# Mutations in a nanobody modelled against a putative U5 snRNP helicase

The binder covered a surface of helices and loops where a few hydrophobic side chains lay among acidic and basic ones. This surface belonged to a putative U5 small nuclear ribonucleoprotein helicase from Spirurina, possibly a single domain of it. All structures and outcomes were computed, and none was confirmed by experiment.

Target sequence: MAHVCLEKVLWCLQATELGRIASHFYCTYETMQTYNQLLKATATEIDLFRIFSMSAEFKHIMVREEEKLELQKLAEHVPVPIKESLEESSAKVNVLLQAYISQLKLEGFALQSDMVFISQSAGRLFRALFEIVLWRGWAHLAQVCDFL

Starting nanobody sequence: QVQLVESGGGSVQAGGSLRLSCAASGRTSLIAVMAWFRQAPGKERENVAVIKWYDGNTYYAESVKGRFTISRDNAKNTVYLQMNSLKPEDTAVYYCAASLLEGRGDFGPEDANYWGQGTQVTVSS

Structure prediction before any mutation:
Amino acid sequence: MAHVCLEKVLWCLQATELGRIASHFYCTYETMQTYNQLLKATATEIDLFRIFSMSAEFKHIMVREEEKLELQKLAEHVPVPIKESLEESSAKVNVLLQAYISQLKLEGFALQSDMVFISQSAGRLFRALFEIVLWRGWAHLAQVCDFL
Amino acid sequence: QVQLVESGGGSVQAGGSLRLSCAASGRTSLIAVMAWFRQAPGKERENVAVIKWYDGNTYYAESVKGRFTISRDNAKNTVYLQMNSLKPEDTAVYYCAASLLEGRGDFGPEDANYWGQGTQVTVSS
């Protein structure tokens, strides 16, 4: 006997849609879970960059001691404020993404390499964020995601 | 993952004071907002006080302004609620909440990513 519970049906529909978006944009399930759990209608532009920076695809990127001064200088010039500590790996990802978008010049070779890696994934990851926002009907956030 | 543990609840007579603590552990470096909520029997959980982590701005429910103070100790990843001039209507379970997003507008229960298990505060006449 099929026992249909509204909560189970809603959960299945959510998992199916998140799975479709993940498959279409080649995002890990871990990244999609992060986006789904953290995105809220009240999210700001600052919040969206932070959420992107927590993507599982970037978990191997770490802050090197010799990079700290350059990251601090870059953070002063990025268009969206960096609120978290620059010792956090996600803060580095945030800074480098914004440096890429703003075409800021990097001096460190390793920083340039990390920025290139981030830029190769950025388009598809932001498109995945955009699709989640559209699926949830948050037009104001869709406008921010579309900018990128 | 973040865990929140409240402490400092108890019983006190009207006019008295209590100080609640909320210790955060786990991935705490990413917390953007911490807040205190309370829930009296038969009532909905309501916001009491909010602290924005990075700029330190605080916000209070109208019913507690001037009596309650939210503060933080970044070194201990701990948020406090100093409750002075307590009244019987302050009796409730007090919950600590945290969000990884700063957000805009008022901070409601739906904005919290993590919750503590709650601590009872009882104010007797």
């Amino acid at each position: 006997m099929a026992h249909v519970c509204l909560e189970k049906v809603l959960w299945c529909l959510q998992a199916t849609e998140l799975g479709r978006i993940a498959s279409h944009f080649y995002c890990t399930y871990e990244t999609m879970q992060t986006y789904n759990q953290l995105l809220k209608a009240t999210a700001t532009e600052i919040d969206l960059f932070r959420i992107f920076s927590m993507s599982a695809e970037f978990k191997h990127i770490m802050v090197r001691e010799e990079e700290k001064l350059e990251l601090q200088k870059l953070a002063e010039h990025v268009p969206v404020p960096i609120k978290e500590s620059l010792e956090e790996s996600s803060a580095k990802v945030n800074v480098l993404l914004q440096a890429y978008i703003s075409q800021l010049k990097l001096e460190g070779f390793a920083l340039q390499s990390d920025m290139v890696f981030i830029s190769q994934s950025a388009g598809r990851l932001f498109r995945a964020l955009f699709e989640i926002v559209l699926w949830r009907g948050w037009a104001h956030l869709a406008q921010v995601c579309d900018f990128l | 993952q973040v865990q929140l543990v409240e402490s400092g609840g108890g019983s006190v007579q009207a006019g008295g004071s209590l100080r609640l603590s909320c210790a955060a552990s786990g991935r705490t470096s990413l917390i953007a907002v911490m807040a205190w909520f309370r829930q009296a029997p038969g009532k909905e959980r309501e916001n009491v006080a909010v602290i924005k982590w990075y700029d330190g701005n605080t916000y209070y429910a109208e019913s507690v302004k001037g009596r309650f103070t939210i503060s933080r100790d970044n070194a201990k990843n701990t948020v406090y609620l100093q409750m002075n001039s307590l009244k019987p209507e302050d009796t409730a379970v007090y919950y600590c909440a945290a969000s990884l997003l700063e957000g805009r507008g008022d901070f409601g229960p739906e904005d919290a990513n993590y919750w503590g298990q709650g601590t009872q505060v009882t104010v007797s006449s």

Numbering is sequential along each chain, with no antibody scheme applied. Initially, the binder's CDR3 lay along target Leu38, Thr42, Asp47, Arg50 and Ile51 and reached Lys83. CDR1 met target Arg50, Met54 and Glu88, while CDR2 rested on Lys83 and Glu84. Each trial made one binder mutation in the current lead, beginning with this design.

## Trial 1: L101Y

L101Y was predicted to be strongly deleterious. In CDR3, Leu101 had packed against target Asp47 and Ile51, whereas the tyrosine variant could not be placed reliably. The aromatic ring was probably too bulky for this site.

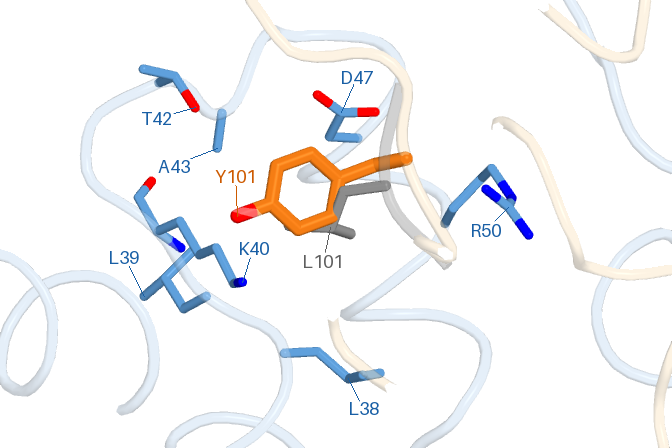
L101Y near target Leu38, Asp47 and Arg50, with the old side chain gray, the new one orange and target residues blue, as in all close-ups. In every panel, a dashed line is a polar contact in that particular model; the discussion ignores those that don't recur across predictions.

## Trial 2: E102R

E102R ranked far worse. Glu102 in CDR3 had formed a backbone hydrogen bond to target Asp47 and a salt bridge with Lys83. Arginine left the binding mode uncertain, plausibly because it brought a long, positive side chain toward that lysine.

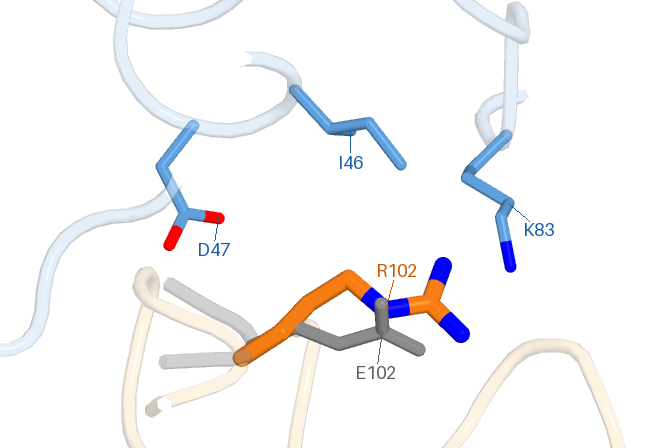
E102R laid onto the current lead's pose, with target Ile46, Asp47 and Lys83.

## Trial 3: Y54D

Y54D was predicted to be neutral and was not kept. Tyr54 in CDR2 had packed against target Lys83 and Glu84. Aspartate instead formed a salt bridge with Lys83, while binder Glu102 lost its own and binder Leu30 gained contact with target Glu88. The lysine had effectively changed partners, which may explain the lack of gain.

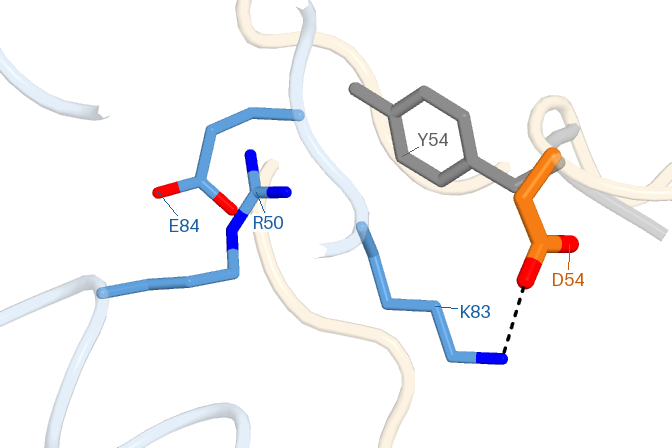
Y54D with target Arg50, Lys83 and Glu84.

## Trial 4: A112S

A112S ranked about level with the current lead, which was retained. Ala112 in CDR3 had only grazed target Lys40, and serine made no consistent contact, suggesting a peripheral position.

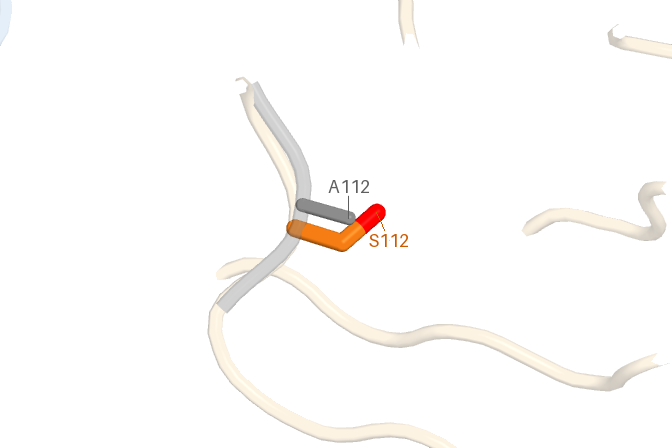
A112S, with no target residue close enough to be drawn.

## Trial 5: L100Y

L100Y underperformed in silico. Leu100 in CDR3 had packed against target Leu38 while making a backbone hydrogen bond to Arg50. With tyrosine, no dependable pose emerged. A rigid ring presumably fitted against the target leucine less well than an aliphatic chain.

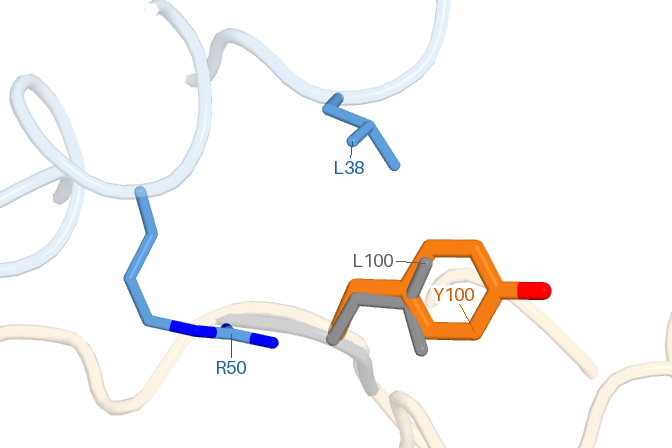
L100Y with target Leu38 and Arg50.

## Trial 6: S29N

The predicted effect of S29N was negative. Ser29 in CDR1 had hydrogen-bonded to target Glu88, and the asparagine variant lacked a well-defined pose. Asparagine can also donate hydrogen bonds, so its greater size was the likelier problem.

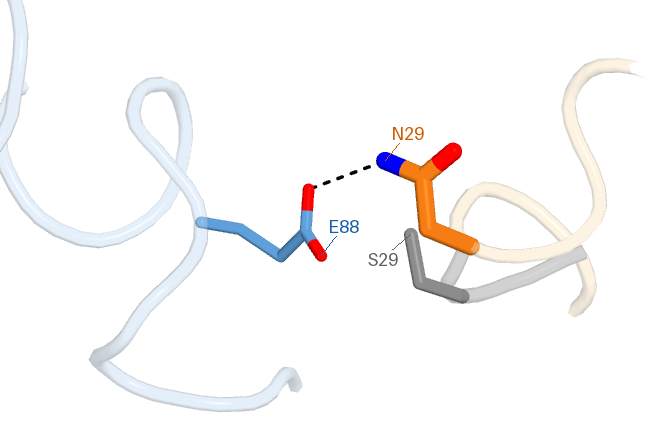
S29N with target Glu88.

## Trial 7: G103A

G103A was markedly inferior by the score. Gly103 in CDR3 had made a backbone hydrogen bond to target Asp47, but alanine gave no reliable complex. The added methyl group may have crowded the target or disfavored a loop conformation accessible to glycine.

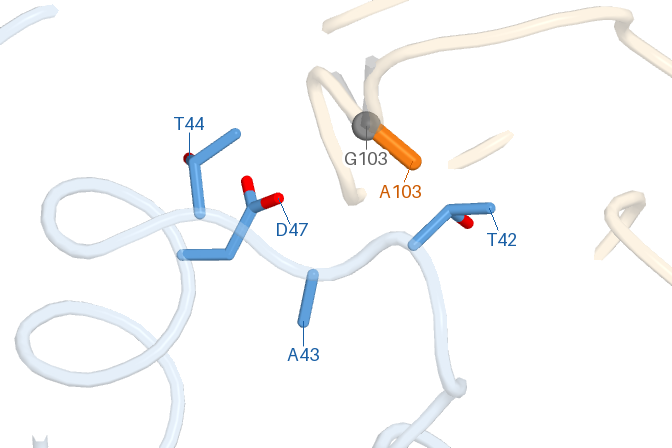
G103A with target Thr42, Ala43, Thr44 and Asp47.

## Trial 8: S99D

S99D was predicted to be beneficial and became the current lead. Ser99 in CDR3 had made no lasting target contact, whereas aspartate formed a salt bridge with target Lys40. Binder Leu101 also gained packing against target Leu38, and binder Asp111 lost its hydrogen bond to target Thr42. A short carboxylate well placed beside the lysine probably accounted for the gain.

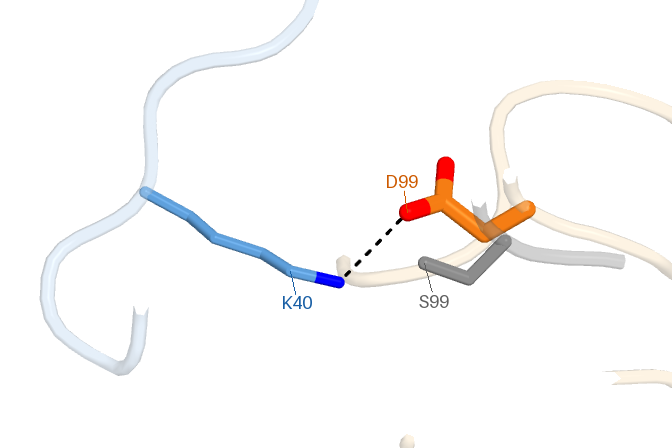
S99D with target Lys40.

## Trial 9: L100K

L100K ranked far below the current lead. Leucine's packing against target Leu38 and backbone bond to Arg50 gave way to an uncertain pose. Lysine's charge probably suited neither the hydrophobic contact nor the nearby arginine.

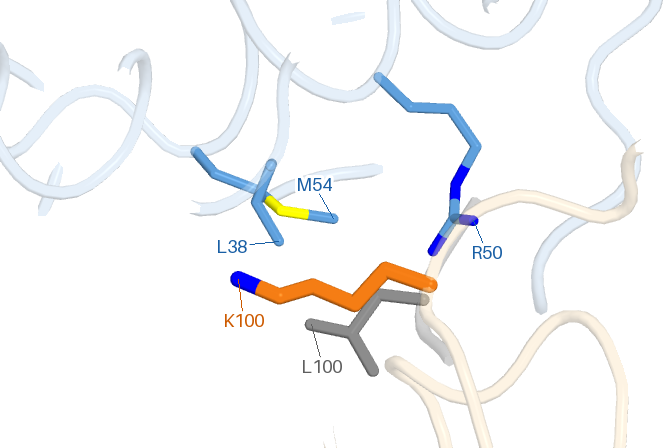
L100K laid onto the current lead's pose, with target Leu38, Arg50 and Met54.

## Trial 10: S29G

The predicted effect of S29G was neutral, and serine was retained. Ser29 had packed against and hydrogen-bonded to target Glu88, while glycine merely brushed Glu84, Ser85 and Glu88. The hydrogen bond thus appeared dispensable. Together with S29N, this suggested that small size mattered more.

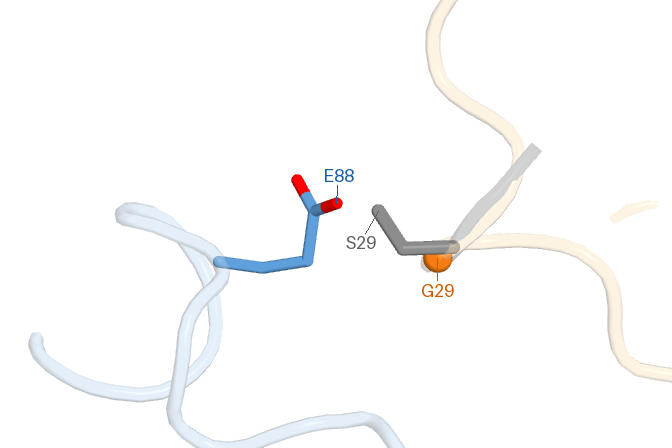
S29G with target Glu88.

## Trial 11: L101I

L101I outperformed the current lead in silico and was carried forward alongside S99D. Isoleucine kept leucine's contacts with target Leu38, Lys40, Asp47 and Ile51 and added Ala43. Binder Asn113 newly packed against target Gln37, and binder Tyr114 hydrogen-bonded to it. Branching closer to the backbone may have improved the fit without adding bulk.

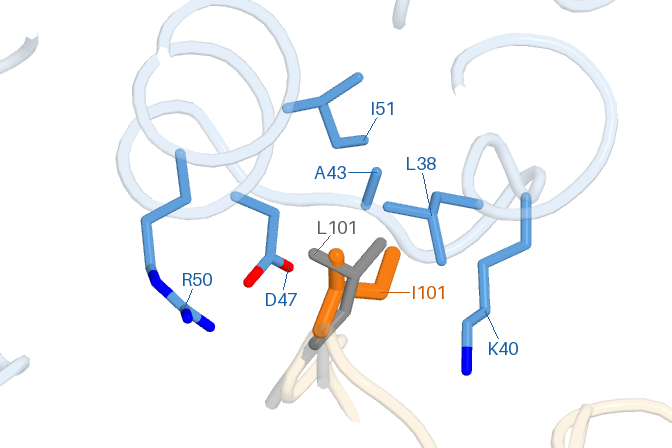
L101I with target Leu38, Lys40, Ala43, Asp47 and Ile51.

## Trial 12: L100T

L100T had a large negative predicted effect. Threonine preserved the packing against target Leu38 and the backbone bond to Arg50, and added a hydrogen bond to the Leu38 backbone.

Elsewhere, binder Leu30 gained contact with target Leu38 as binder Ile101 lost it, and binder Asp55 and Glu102 engaged target Lys83. Hydrogen bonds from binder Ser29 to target Glu88 and from binder Tyr54 to target Arg50 disappeared. These mixed changes did not clearly explain so large a drop, although threonine may have filled leucine's space poorly.

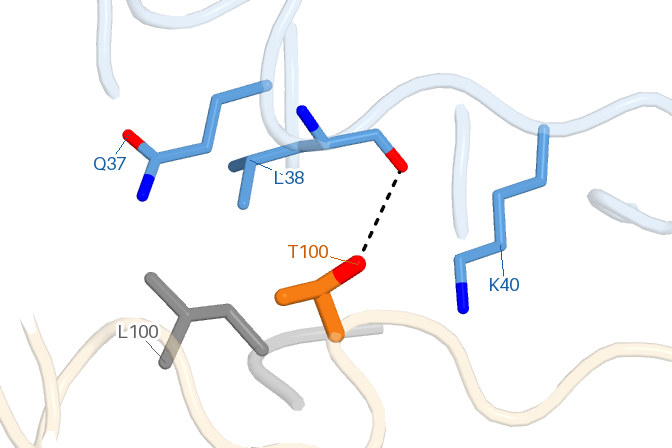
L100T with target Gln37, Leu38 and Lys40.

## Trial 13: Y54F

Y54F was superior by the score and joined S99D and L101I in the current lead. Tyr54 had by then been hydrogen-bonding to target Arg50 as well as packing against Lys83 and Glu84. Phenylalanine lost that bond but packed against all three. The ring may have sat better along their aliphatic portions without a hydroxyl to accommodate.

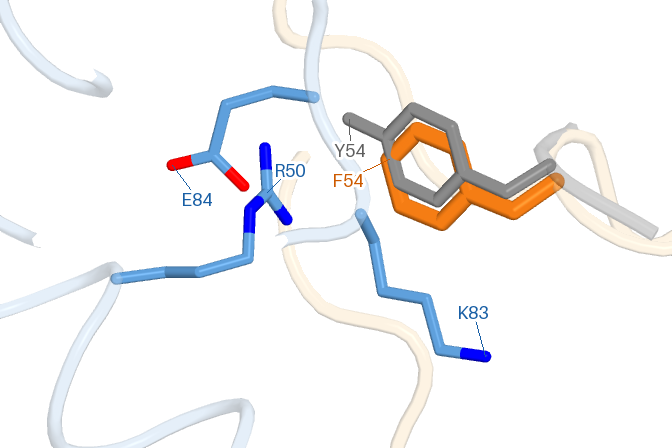
Y54F with target Arg50, Lys83 and Glu84.

## Trial 14: I101E

I101E underperformed severely in silico. Ile101 had packed against target Leu38, Lys40, Asp47 and Ile51, and the glutamate variant had no trustworthy pose. Placing a carboxylate among hydrophobic side chains and beside Asp47 was probably costly.

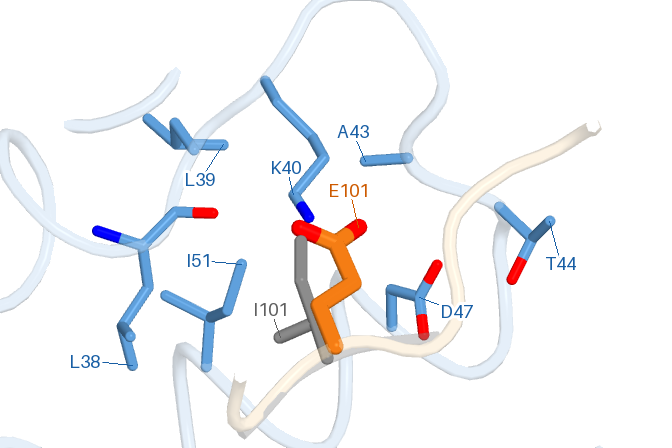
I101E laid onto the current lead's pose, with target Leu38, Lys40, Asp47 and Ile51.

## Trial 15: L100E

L100E was predicted to be highly deleterious. Where leucine had contacted target Leu38 and Arg50, glutamate yielded no settled arrangement, despite the arginine's opposite charge. With tyrosine, lysine and threonine also ranking lower, the position appeared to need both leucine's shape and its hydrophobicity.

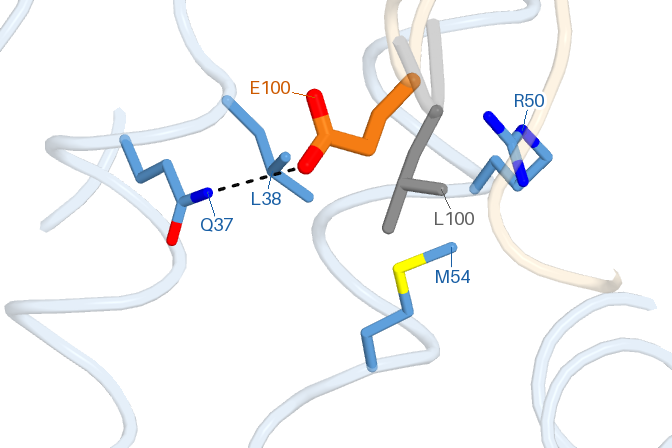
L100E with target Gln37, Leu38, Arg50 and Met54.

## Trial 16: D99E

D99E ranked much worse. Glutamate maintained aspartate's salt bridge with target Lys40, but packing was lost between binder Arg104 and target Thr42, and between binder Asn113 and target Gln37. The extra methylene may have displaced neighboring parts of CDR3, suggesting that length mattered as well as charge.

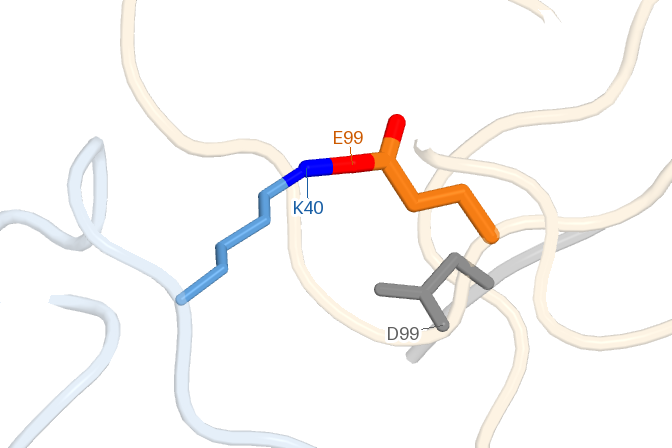
D99E with target Lys40.

## Trial 17: L30E

L30E was far inferior by the score. In CDR1, glutamate kept leucine's backbone hydrogen bond to target Arg50 and its packing against Met54. However, contact with Glu88 was lost, the pose shifted, and binder Arg104 no longer packed against target Thr44. Repulsion from Glu88 and a poorer match to the methionine were plausible causes.

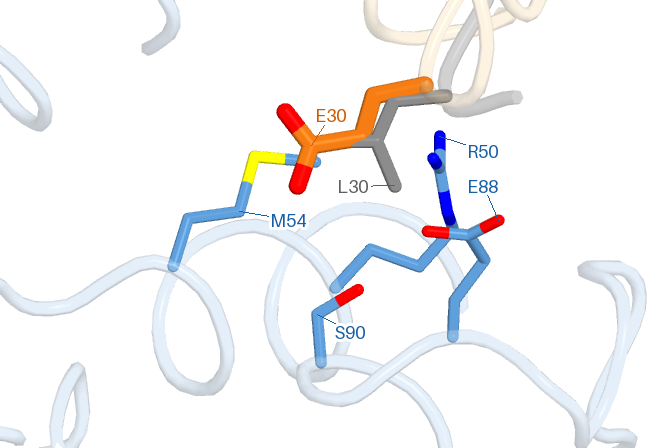
L30E with target Arg50, Met54, Glu88 and Ser90.

## The best design

The best design combined Y54F, S99D and L101I. It ranked far better than the start, and its interface was predicted with confidence.

Final sequence: QVQLVESGGGSVQAGGSLRLSCAASGRTSLIAVMAWFRQAPGKERENVAVIKWFDGNTYYAESVKGRFTISRDNAKNTVYLQMNSLKPEDTAVYYCAADLIEGRGDFGPEDANYWGQGTQVTVSS

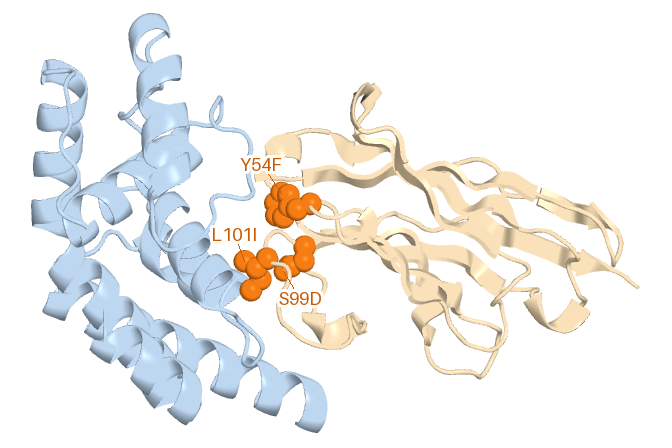
The whole final complex, with the target pale blue, the binder pale orange and side chains that differ from the start as orange spheres.

## What the predictions favored at this target

CDR3 carried most of the modelled interface. The predictions favored a short acid, Asp99, opposite target Lys40, followed by two aliphatic residues: Leu100 against target Leu38, and Ile101 among target Leu38, Lys40, Asp47 and Ile51. Binder Glu102 and Gly103 held target Asp47 through backbone hydrogen bonds, although the Glu102 salt bridge was absent from the final model. Binder Arg104, Asp111 and Asn113 contacted target Thr42, Lys40 and Gln37, respectively, but were never varied.

In CDR1 and CDR2, the predictions favored a small residue at position 29, hydrophobic Leu30 against target Met54, and the nonpolar ring of Phe54 across target Arg50, Lys83 and Glu84. Binder Arg27, also never varied, formed a salt bridge with target Glu88.

The predictions argued against charge at binder positions 30, 100 and 101, tyrosine at 100 or 101, threonine at 100 and arginine at 102. They also disfavored even a small enlargement of Ser29, Asp99 or Gly103. Overall, close steric fit appeared to count for more than additional hydrogen bonds.